Researcher: The target is acyl-coenzyme A thioesterase THEM4 from Acidobacteriota.

Target sequence: MSNGPSPATAAAGAPPPCRFASIPAMALRPFPSYPGCPVCGDPAVNPASLGVGWAWDADRGAAVGRFTPGPLHAGYAGVVHGGLISSLLDECLAWACAVRMRAYCMTGQLDVRFTAPARIGEVIDVSGWSVSSWGRYVRAAGEARSPRRELLASATATFVALPPARSAELHAALCLRPGDLDVLRG

Starting minibinder: GEEEEEDYAMREFRRFMAELEERIRELEKRLRDDPGDEELRERLQNAREFARALKRLGKSRYFREIIRQ

This is the structural model for those sequences.
């Protein structure tokens, strides 16, 4: 719970410009968003979006994000729908792969194992990382955890990096702000 | 056209698969020479899982469309 900045938005509120020229600034680097994305998009543009902000945690080598499910995200009996958990993992892992490949990546295969129920009203901490790559193919893994660090779900996946021209097209559609991680620049 | 682009993409995919299988054989040989090396064992397991996942994906029309991009 407390192993990083209290809010994930600490990365969005990144440390001020370097006050000590010899000390690099250390912060979570936010990823940009796709306005129409059902996971990270702006709910004002896409009302179905979960509104998740993703960030890169360089110390962990992982993409991270938080989501607090509301009543409309339930499958049964106050338990979050497994498909929503799967969408969180899919996007998180995609960002981790993008960092590794310096390219946007498409999901080829996603395997999710559900190990404990995710409860409405409780924050879900999602993290994802690349495992290995071979050519344009990359394996990734990730987890969704409760506030008490219980493992709610785990995932493995295979992604395919898009070629530079296609990655540039997707990049142009992003809402990239100063401080956001530009995965194509590396 | 599209069929020719798929042929190029699938040819590259098959070449990549052959390279990954060769690396698996090399890791197997190295592990036989040093059976207690846990790092080698983990790398071999990861490479084998990668190869299995890609073999399954190689049969998918969806995957073939992705790699043509």
């Amino acid at each position: 719970m407390s192993n990083g900045p209290s809010p994930a938005t600490a990365a969005a509120g990144a440390p001020p410009p370097c006050r000590f020229a010899s000390i690099p600034a250390m912060a979570l680097r936010p990823f940009p968003s796709y306005p129409g994305c059902p996971v990270c998009g702006d709910p004002a543009v896409n009302p179905a979006s979960l509104g998740v902000g993703w960030a890169w945690d360089a110390d962990r080598g992982a993409a991270v994000g938080r989501f607090t499910p509301g009543p409309l995200h339930a499958g049964y009996a106050g338990v979050v729908h497994g498909g929503l958990i799967s969408s969180l993992l899919d996007e998180c892992l995609a960002w981790a792969c993008a960092v590794r490949m310096r390219a946007y990546c498409m999901t080829g295969q996603l395997d999710v194992r559900f190990t404990a129920p995710a409860r409405i009203g409780e924050v879900i901490d999602v993290s994802g990382w690349s495992v290995s790559s071979w050519g344009r193919y990359v394996r990734a893994a990730g987890e969704a955890r409760s506030p008490r660090r219980e493992l709610l779900a785990s995932a493995t996946a295979t992604f395919v990096a898009l070629p530079p021209a296609r990655s540039a097209e997707l990049h142009a559609a992003l809402c990239l702000r100063p401080g956001d991680l530009d995965v194509l620049r590396g | 056209g599209e069929e020719e682009e798929e042929d190029y993409a699938m040819r590259e995919f098959r070449r990549f698969m052959a390279e990954l299988e060769e690396r698996i054989r090399e890791l197997e040989k190295r592990l036989r020479d040093d059976p207690g090396d846990e790092e080698l064992r983990e790398r071999l397991q990861n490479a084998r899982e990668f190869a299995r996942a890609l073999k399954r994906l190689g049969k998918s029309r969806y995957f073939r469309e992705i790699i043509r991009q």

Modeller: All structures and outcomes here are inferred from computer predictions, not measured.

Researcher: The first mutant is Phe13Thr+Phe63Leu. Phe13 in binder helix 1 rests on target Tyr137, and Phe63 in helix 3 on target Tyr137 and Val160. How does it compare with the starting design?

Modeller: Its predicted affinity falls short, and it has no reliable pose. Losing both aromatic rings probably leaves Tyr137 poorly covered.

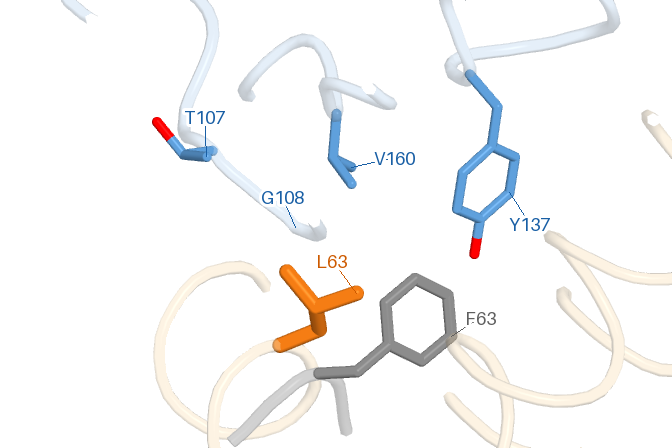
Phe63Leu near target Tyr137 and Val160, with the old side chain gray, the new one orange and target residues blue. Throughout, dashed lines are the polar contacts of just the one model drawn; the text goes by what most predictions agree on, which may be fewer bonds.

Researcher: Evaluate Glu19Ser+Ile67Trp. Glu19 in helix 1 grazes target Trp134. Ile67 in helix 3 lies against target Tyr137 and Val160, its backbone hydrogen-bonding to target Arg136.

Modeller: Predicted affinity decreases, and the binder's placement is uncertain. Tryptophan may be too bulky here, though the serine could also contribute.

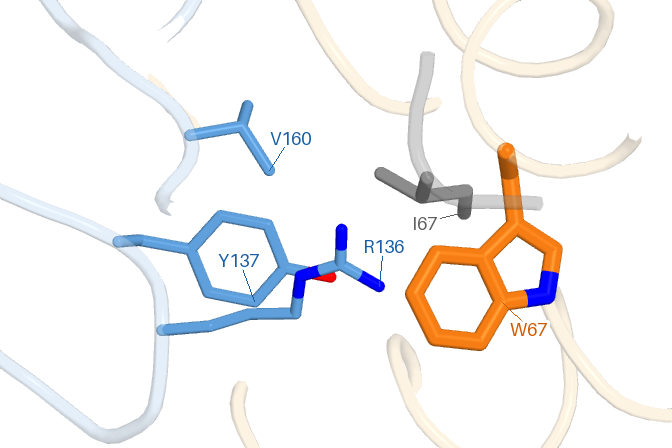
Ile67Trp, laid onto the earlier pose, beside target Arg136, Tyr137 and Val160.

Researcher: Is Glu19Pro+Leu54Met a stronger binder? It changes Glu19 again, along with Leu54, which meets target Tyr137 from helix 2.

Modeller: No, it is predicted to be weaker, with no dependable pose. Proline lacks the backbone NH that a helix needs, so it may distort helix 1 and mask any effect of methionine.

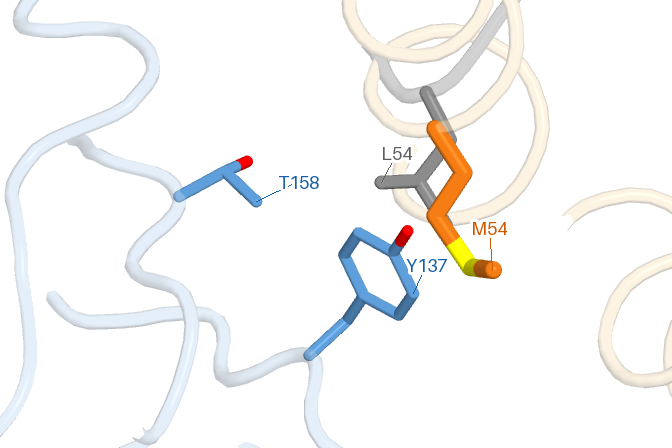
Leu54Met near target Tyr137 and Thr158.

Researcher: How does Phe50Tyr+Leu54Val compare? Besides Leu54, it replaces Phe50 in helix 2, which spreads across target Ser132, Ser133, Trp134, Tyr137, Val138 and Arg139.

Modeller: It falls far short in the prediction and finds no convincing pose. Tyrosine may bury a hydroxyl without a partner, while valine has less reach and suits helices less well.

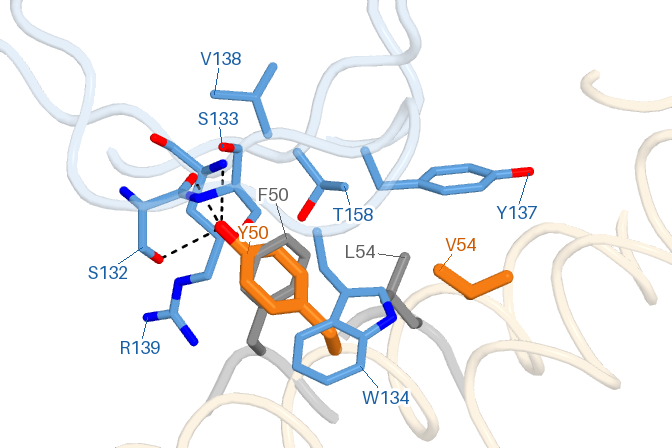
Phe50Tyr+Leu54Val with target Ser132, Trp134, Tyr137 and Arg139.

Researcher: What does Asn46Asp do? Asn46 in helix 2 only brushes target Val131.

Modeller: Predicted affinity increases, making this the running best. Asp46 forms a salt bridge with target Arg139 and hydrogen bonds with target Ser132 and Trp134. Binder Glu49 also settles against Arg139, while binder Phe16 leaves target Gly135. The added negative charge, with almost no change in size, likely suits the nearby arginine.

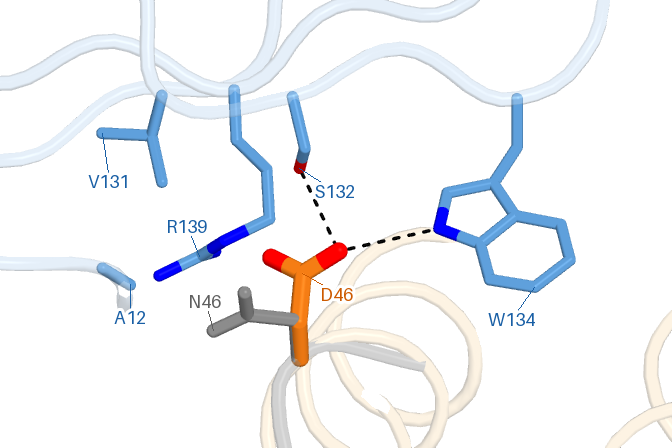
Asn46Asp, with the old binder laid onto the new pose, near target Ser132, Trp134 and Arg139.

Researcher: Does Phe50Leu+Ala53Ser bind more strongly? Phe50 has that broad contact around target Trp134 and Tyr137, and Ala53, a turn further along, hardly reaches target Gln109 and Thr158.

Modeller: Yes, it is predicted to be stronger and becomes the running best. Leu50 keeps hold of target Trp134, Tyr137 and Arg139, and Ser53 hydrogen-bonds to Gln109 and Thr158. The Asp46 salt bridge and Glu49 contact disappear. A small hydroxyl finding polar partners may outweigh those losses, but leucine could share the credit.

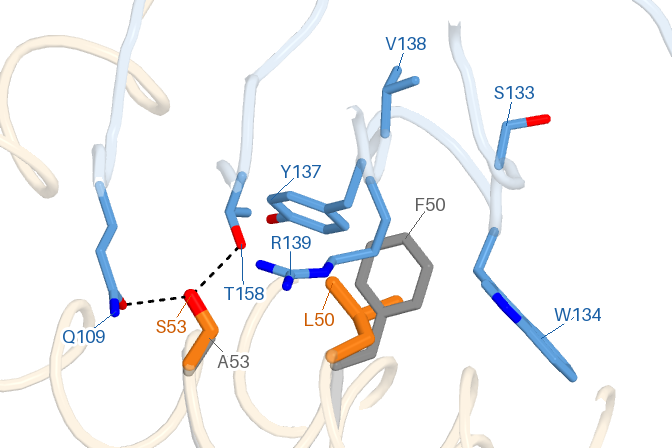
Phe50Leu+Ala53Ser among target Gln109, Trp134, Tyr137, Arg139 and Thr158.

Researcher: How does Leu27Phe+Ala47Arg+Leu57Arg compare with the running best? Leu27 in helix 1 skims target Trp134. In helix 2, Ala47 touches Trp134, and Leu57 covers target Gly108, Gln109 and Thr158.

Modeller: Its predicted affinity is far lower. Both arginines keep their predecessors' partners, while Phe27 makes no lasting contact. The Asp46 salt bridge returns, but binder Phe16 loses target Trp134 and Tyr137, and Leu50 loses Tyr137. Placing long, charged side chains in close-packed sites may disturb the aromatic packing.

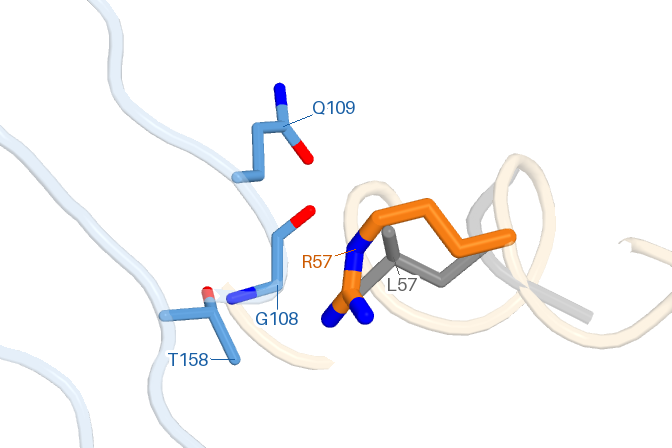
Leu57Arg against target Gly108, Gln109 and Thr158.

Researcher: Evaluate Tyr62Pro+Ile66Val, both in helix 3. Tyr62 hydrogen-bonds to the backbone of target Thr107, and Ile66 sits on target Met106 and Val160.

Modeller: Predicted affinity drops sharply. Val66 retains both partners, but Pro62 has no stable contact. The lost hydrogen bond or a strained helix could be responsible, although the smaller valine may also matter.

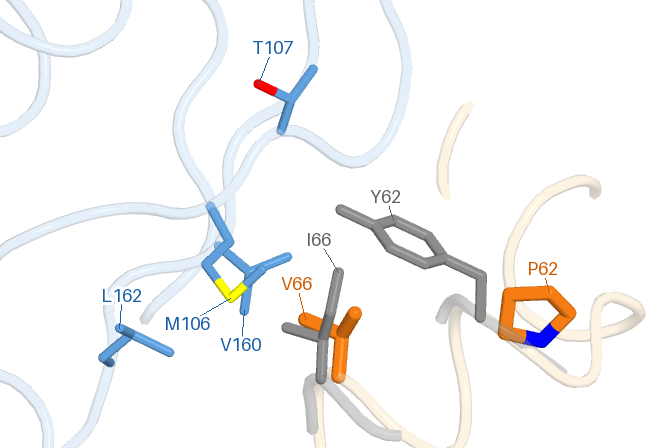
Tyr62Pro+Ile66Val near target Met106, Thr107 and Val160.

Researcher: Is Phe16Gln+Ala47Phe+Gln69Leu stronger? Phe16 in helix 1 lies on target Trp134 and Tyr137, and Ala47 on Trp134. Gln69, at the binder's tail, touches target Leu162 and hydrogen-bonds to target Arg166.

Modeller: Yes, the prediction is stronger, and this is now the running best. Gln16 stays on Tyr137 and gains a backbone hydrogen bond with Trp134, which also meets Phe47 and binder Glu19. Leu69 packs against target Met106 and Leu162, with a backbone hydrogen bond to Arg166. Binder Asp46 gives up target Ser132 and rests on Val131. Fuller cover of nonpolar surfaces plausibly helps, but no single substitution can be credited.

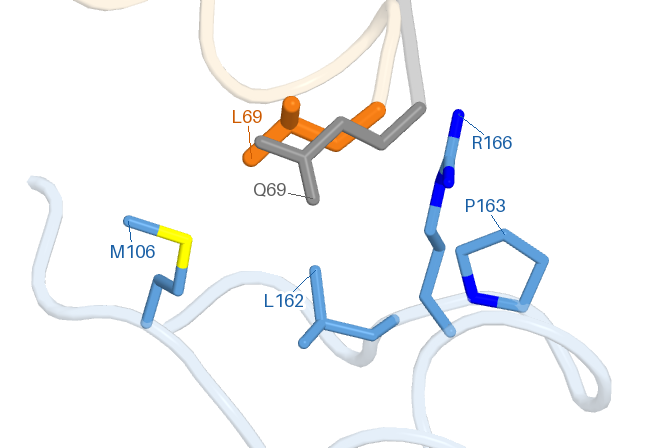
Gln69Leu beside target Met106, Leu162 and Arg166.

Researcher: How does Glu42Arg compare? Glu42 in helix 2 has no regular partner on the target.

Modeller: It closely matches the running best in predicted affinity and is not kept. Arg42 also stays clear of the target, which probably explains why reversing the charge matters little.

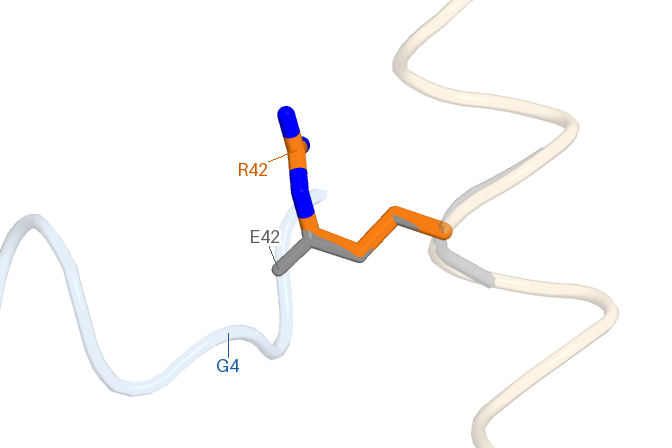
Glu42Arg, with the old binder laid onto the new pose, near target Gly4.

Researcher: What is the effect of Arg61Pro? Arg61 in helix 3 makes no persistent target contact.

Modeller: There is no discernible effect on predicted affinity, so Arg61 stays. Pro61 likewise finds no partner, and may be tolerated because it sits near the start of the helix.

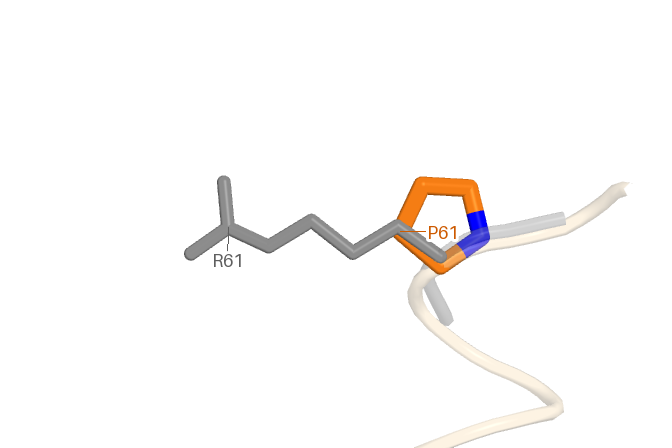
Arg61Pro, with no target residue close enough to draw.

Researcher: Is Asp46Phe+Leu50Tyr+Leu57Met stronger? Asp46 touches target Val131; Leu50 touches target Ser133, Trp134, Tyr137 and Arg139; and Leu57 covers target Gly108, Gln109 and Thr158.

Modeller: No, it is predicted to be much weaker, and its pose is unreliable. Helix 2 may be overcrowded. Both mutants with Tyr50 fare badly, which suggests a poor fit, though each carries other changes.

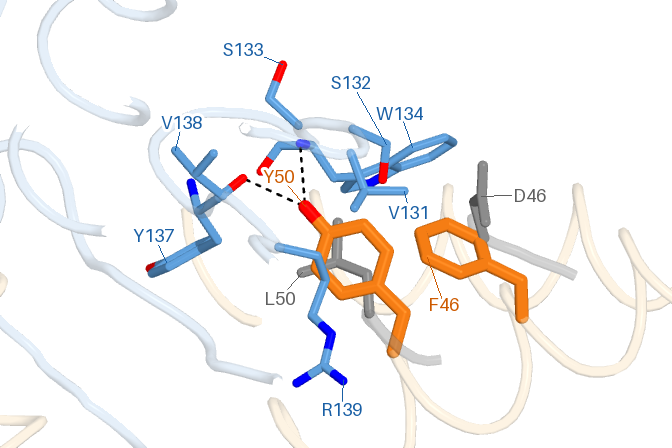
Asp46Phe+Leu50Tyr near target Val131, Trp134, Tyr137 and Arg139.

Researcher: How does Leu20Phe+Leu50Arg compare? Leu20 in helix 1 rests on target Trp134, which Leu50 also touches.

Modeller: It falls far below the running best in the prediction, with no trustworthy placement. Arg50 would bring positive charge next to target Arg139, and Phe20 might crowd Trp134.

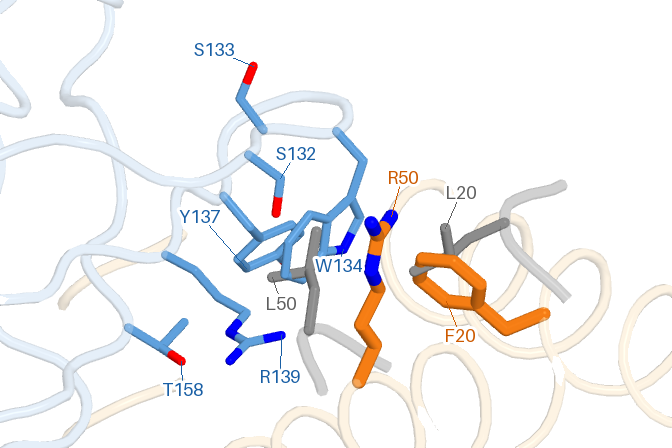
Leu20Phe+Leu50Arg around target Trp134, Tyr137 and Arg139.

Researcher: Evaluate Glu42Arg+Ile66Leu. Glu42 is off the interface, while Ile66 contacts target Met106 and Val160.

Modeller: Predicted affinity is essentially unchanged, and neither substitution is kept. Arg42 remains unengaged and Leu66 holds the same partners. Binder Phe63 slips off Val160 and Leu69 off Met106, apparently at little cost.

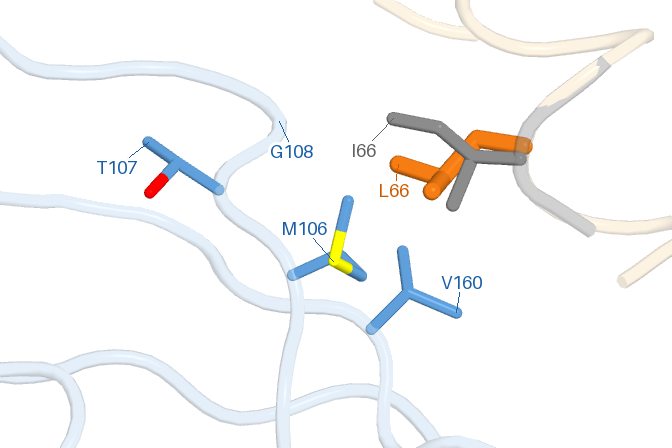
Ile66Leu near target Met106 and Val160.

Researcher: Does Glu19Met+Ser53Leu+Phe63Ile bind more tightly? Glu19 lies against target Trp134, Ser53 hydrogen-bonds to target Gln109 and Thr158, and Phe63 rests on target Tyr137 and Val160.

Modeller: No, predicted binding is far weaker. Met19 keeps Trp134, but Leu53 cannot make serine's hydrogen bonds, and Ile63 trades both partners for target Gly108. Binder Leu50 also loses Trp134, and Gln16 loses Tyr137. New hydrogen bonds, from Gln16 to Trp134 and the Ile66 backbone to target Arg136, seemingly cannot compensate.

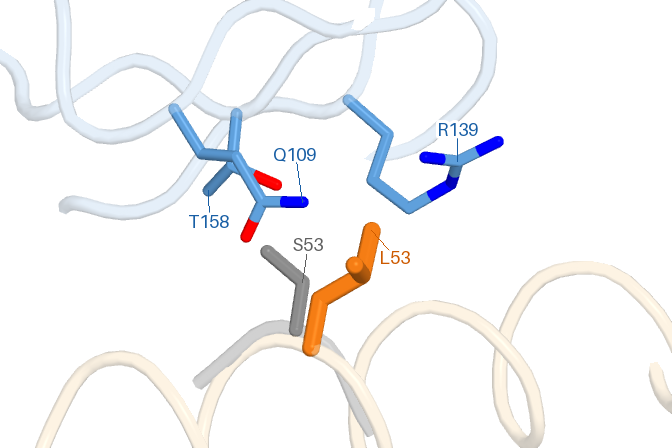
Ser53Leu beside target Gln109, Arg139 and Thr158.

Researcher: How does Arg43Glu+Ile66Leu compare? Arg43 in helix 2 has no consistent target contact, and Ile66 sits on target Met106 and Val160.

Modeller: The prediction is about level, so the running best stands. Glu43 stays unengaged, Leu66 keeps both partners, and binder Ile67 picks up Val160. This charge reversal, too, seems too remote to matter.

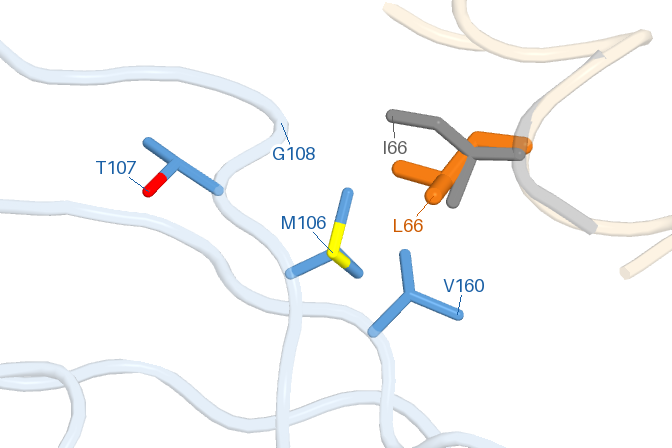
Ile66Leu with target Met106, Thr107 and Val160.

Researcher: What does Ile66Leu do alone, at that same contact with target Met106 and Val160?

Modeller: Predicted affinity hardly moves, and Ile66 stays. Leucine reaches both residues, though binder Leu69 loses Met106. The patch appears to accept either isomer.

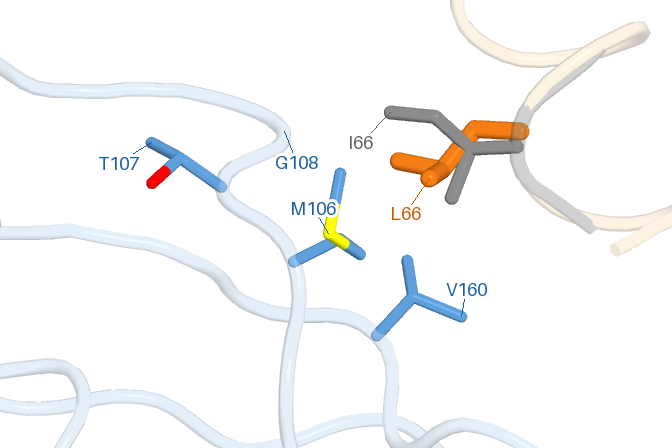
Ile66Leu, with the old binder laid onto the new pose, near target Met106 and Val160.

Researcher: Is Glu2Gln stronger? Glu2, at the start of helix 1, has no steady partner on the target.

Modeller: No, it is predicted to bind about as well and is not kept. Gln2 is also away from the target, so removing the charge presumably changes little.

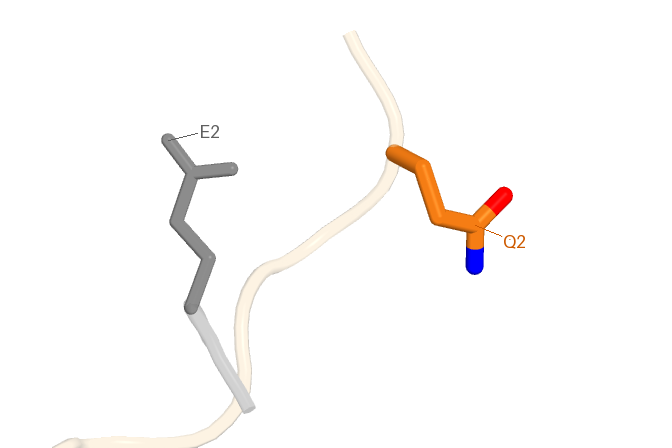
Glu2Gln, with the old binder laid onto the new pose and no target residue close enough to draw.

Researcher: Which design is best overall?

Modeller: The one carrying Phe16Gln+Asn46Asp+Ala47Phe+Phe50Leu+Ala53Ser+Gln69Leu. It is predicted to bind far better than the starting design, with a confidently modelled interface.

Final sequence: GEEEEEDYAMREFRRQMAELEERIRELEKRLRDDPGDEELRERLQDFRELARSLKRLGKSRYFREIIRL

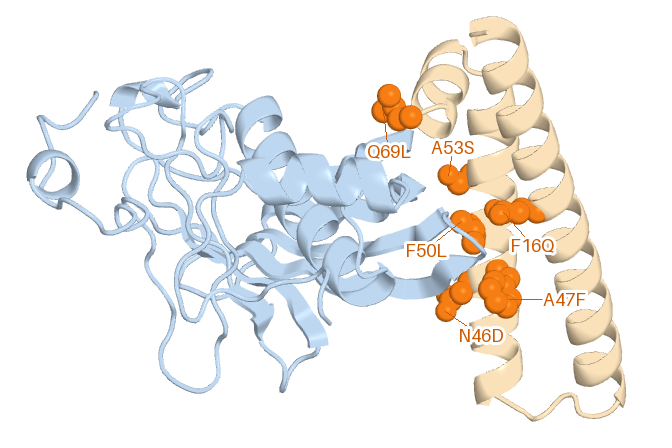
The final complex, with the target pale blue, the binder pale orange and side chains that differ from the start as orange spheres.

Researcher: What does this target want from a binder?

Modeller: The predictions favor largely nonpolar cover for target Trp134 and Tyr137. Binder Leu20 and Phe47 meet the tryptophan, Phe13, Leu54 and Phe63 meet the tyrosine, and Leu50 and the polar Gln16 reach both. Target Met106, Val160 and Leu162 suit aliphatic side chains, with isoleucine or leucine at binder position 66 and leucine at 69.

They also favor a small hydrogen-bonding residue at binder position 53, facing target Gln109 and Thr158, with Leu57 alongside. Aspartate at 46 is the only gain shown by a lone substitution, although its salt bridge is absent from the final model.

Mutants with tyrosine or arginine at 50, arginine at 47 and 57, leucine at 53, tryptophan at 67, proline at 19 or 62, or no aromatic ring at 63 are disfavored, though all carry several changes. Changing charge away from the interface brings no predicted benefit.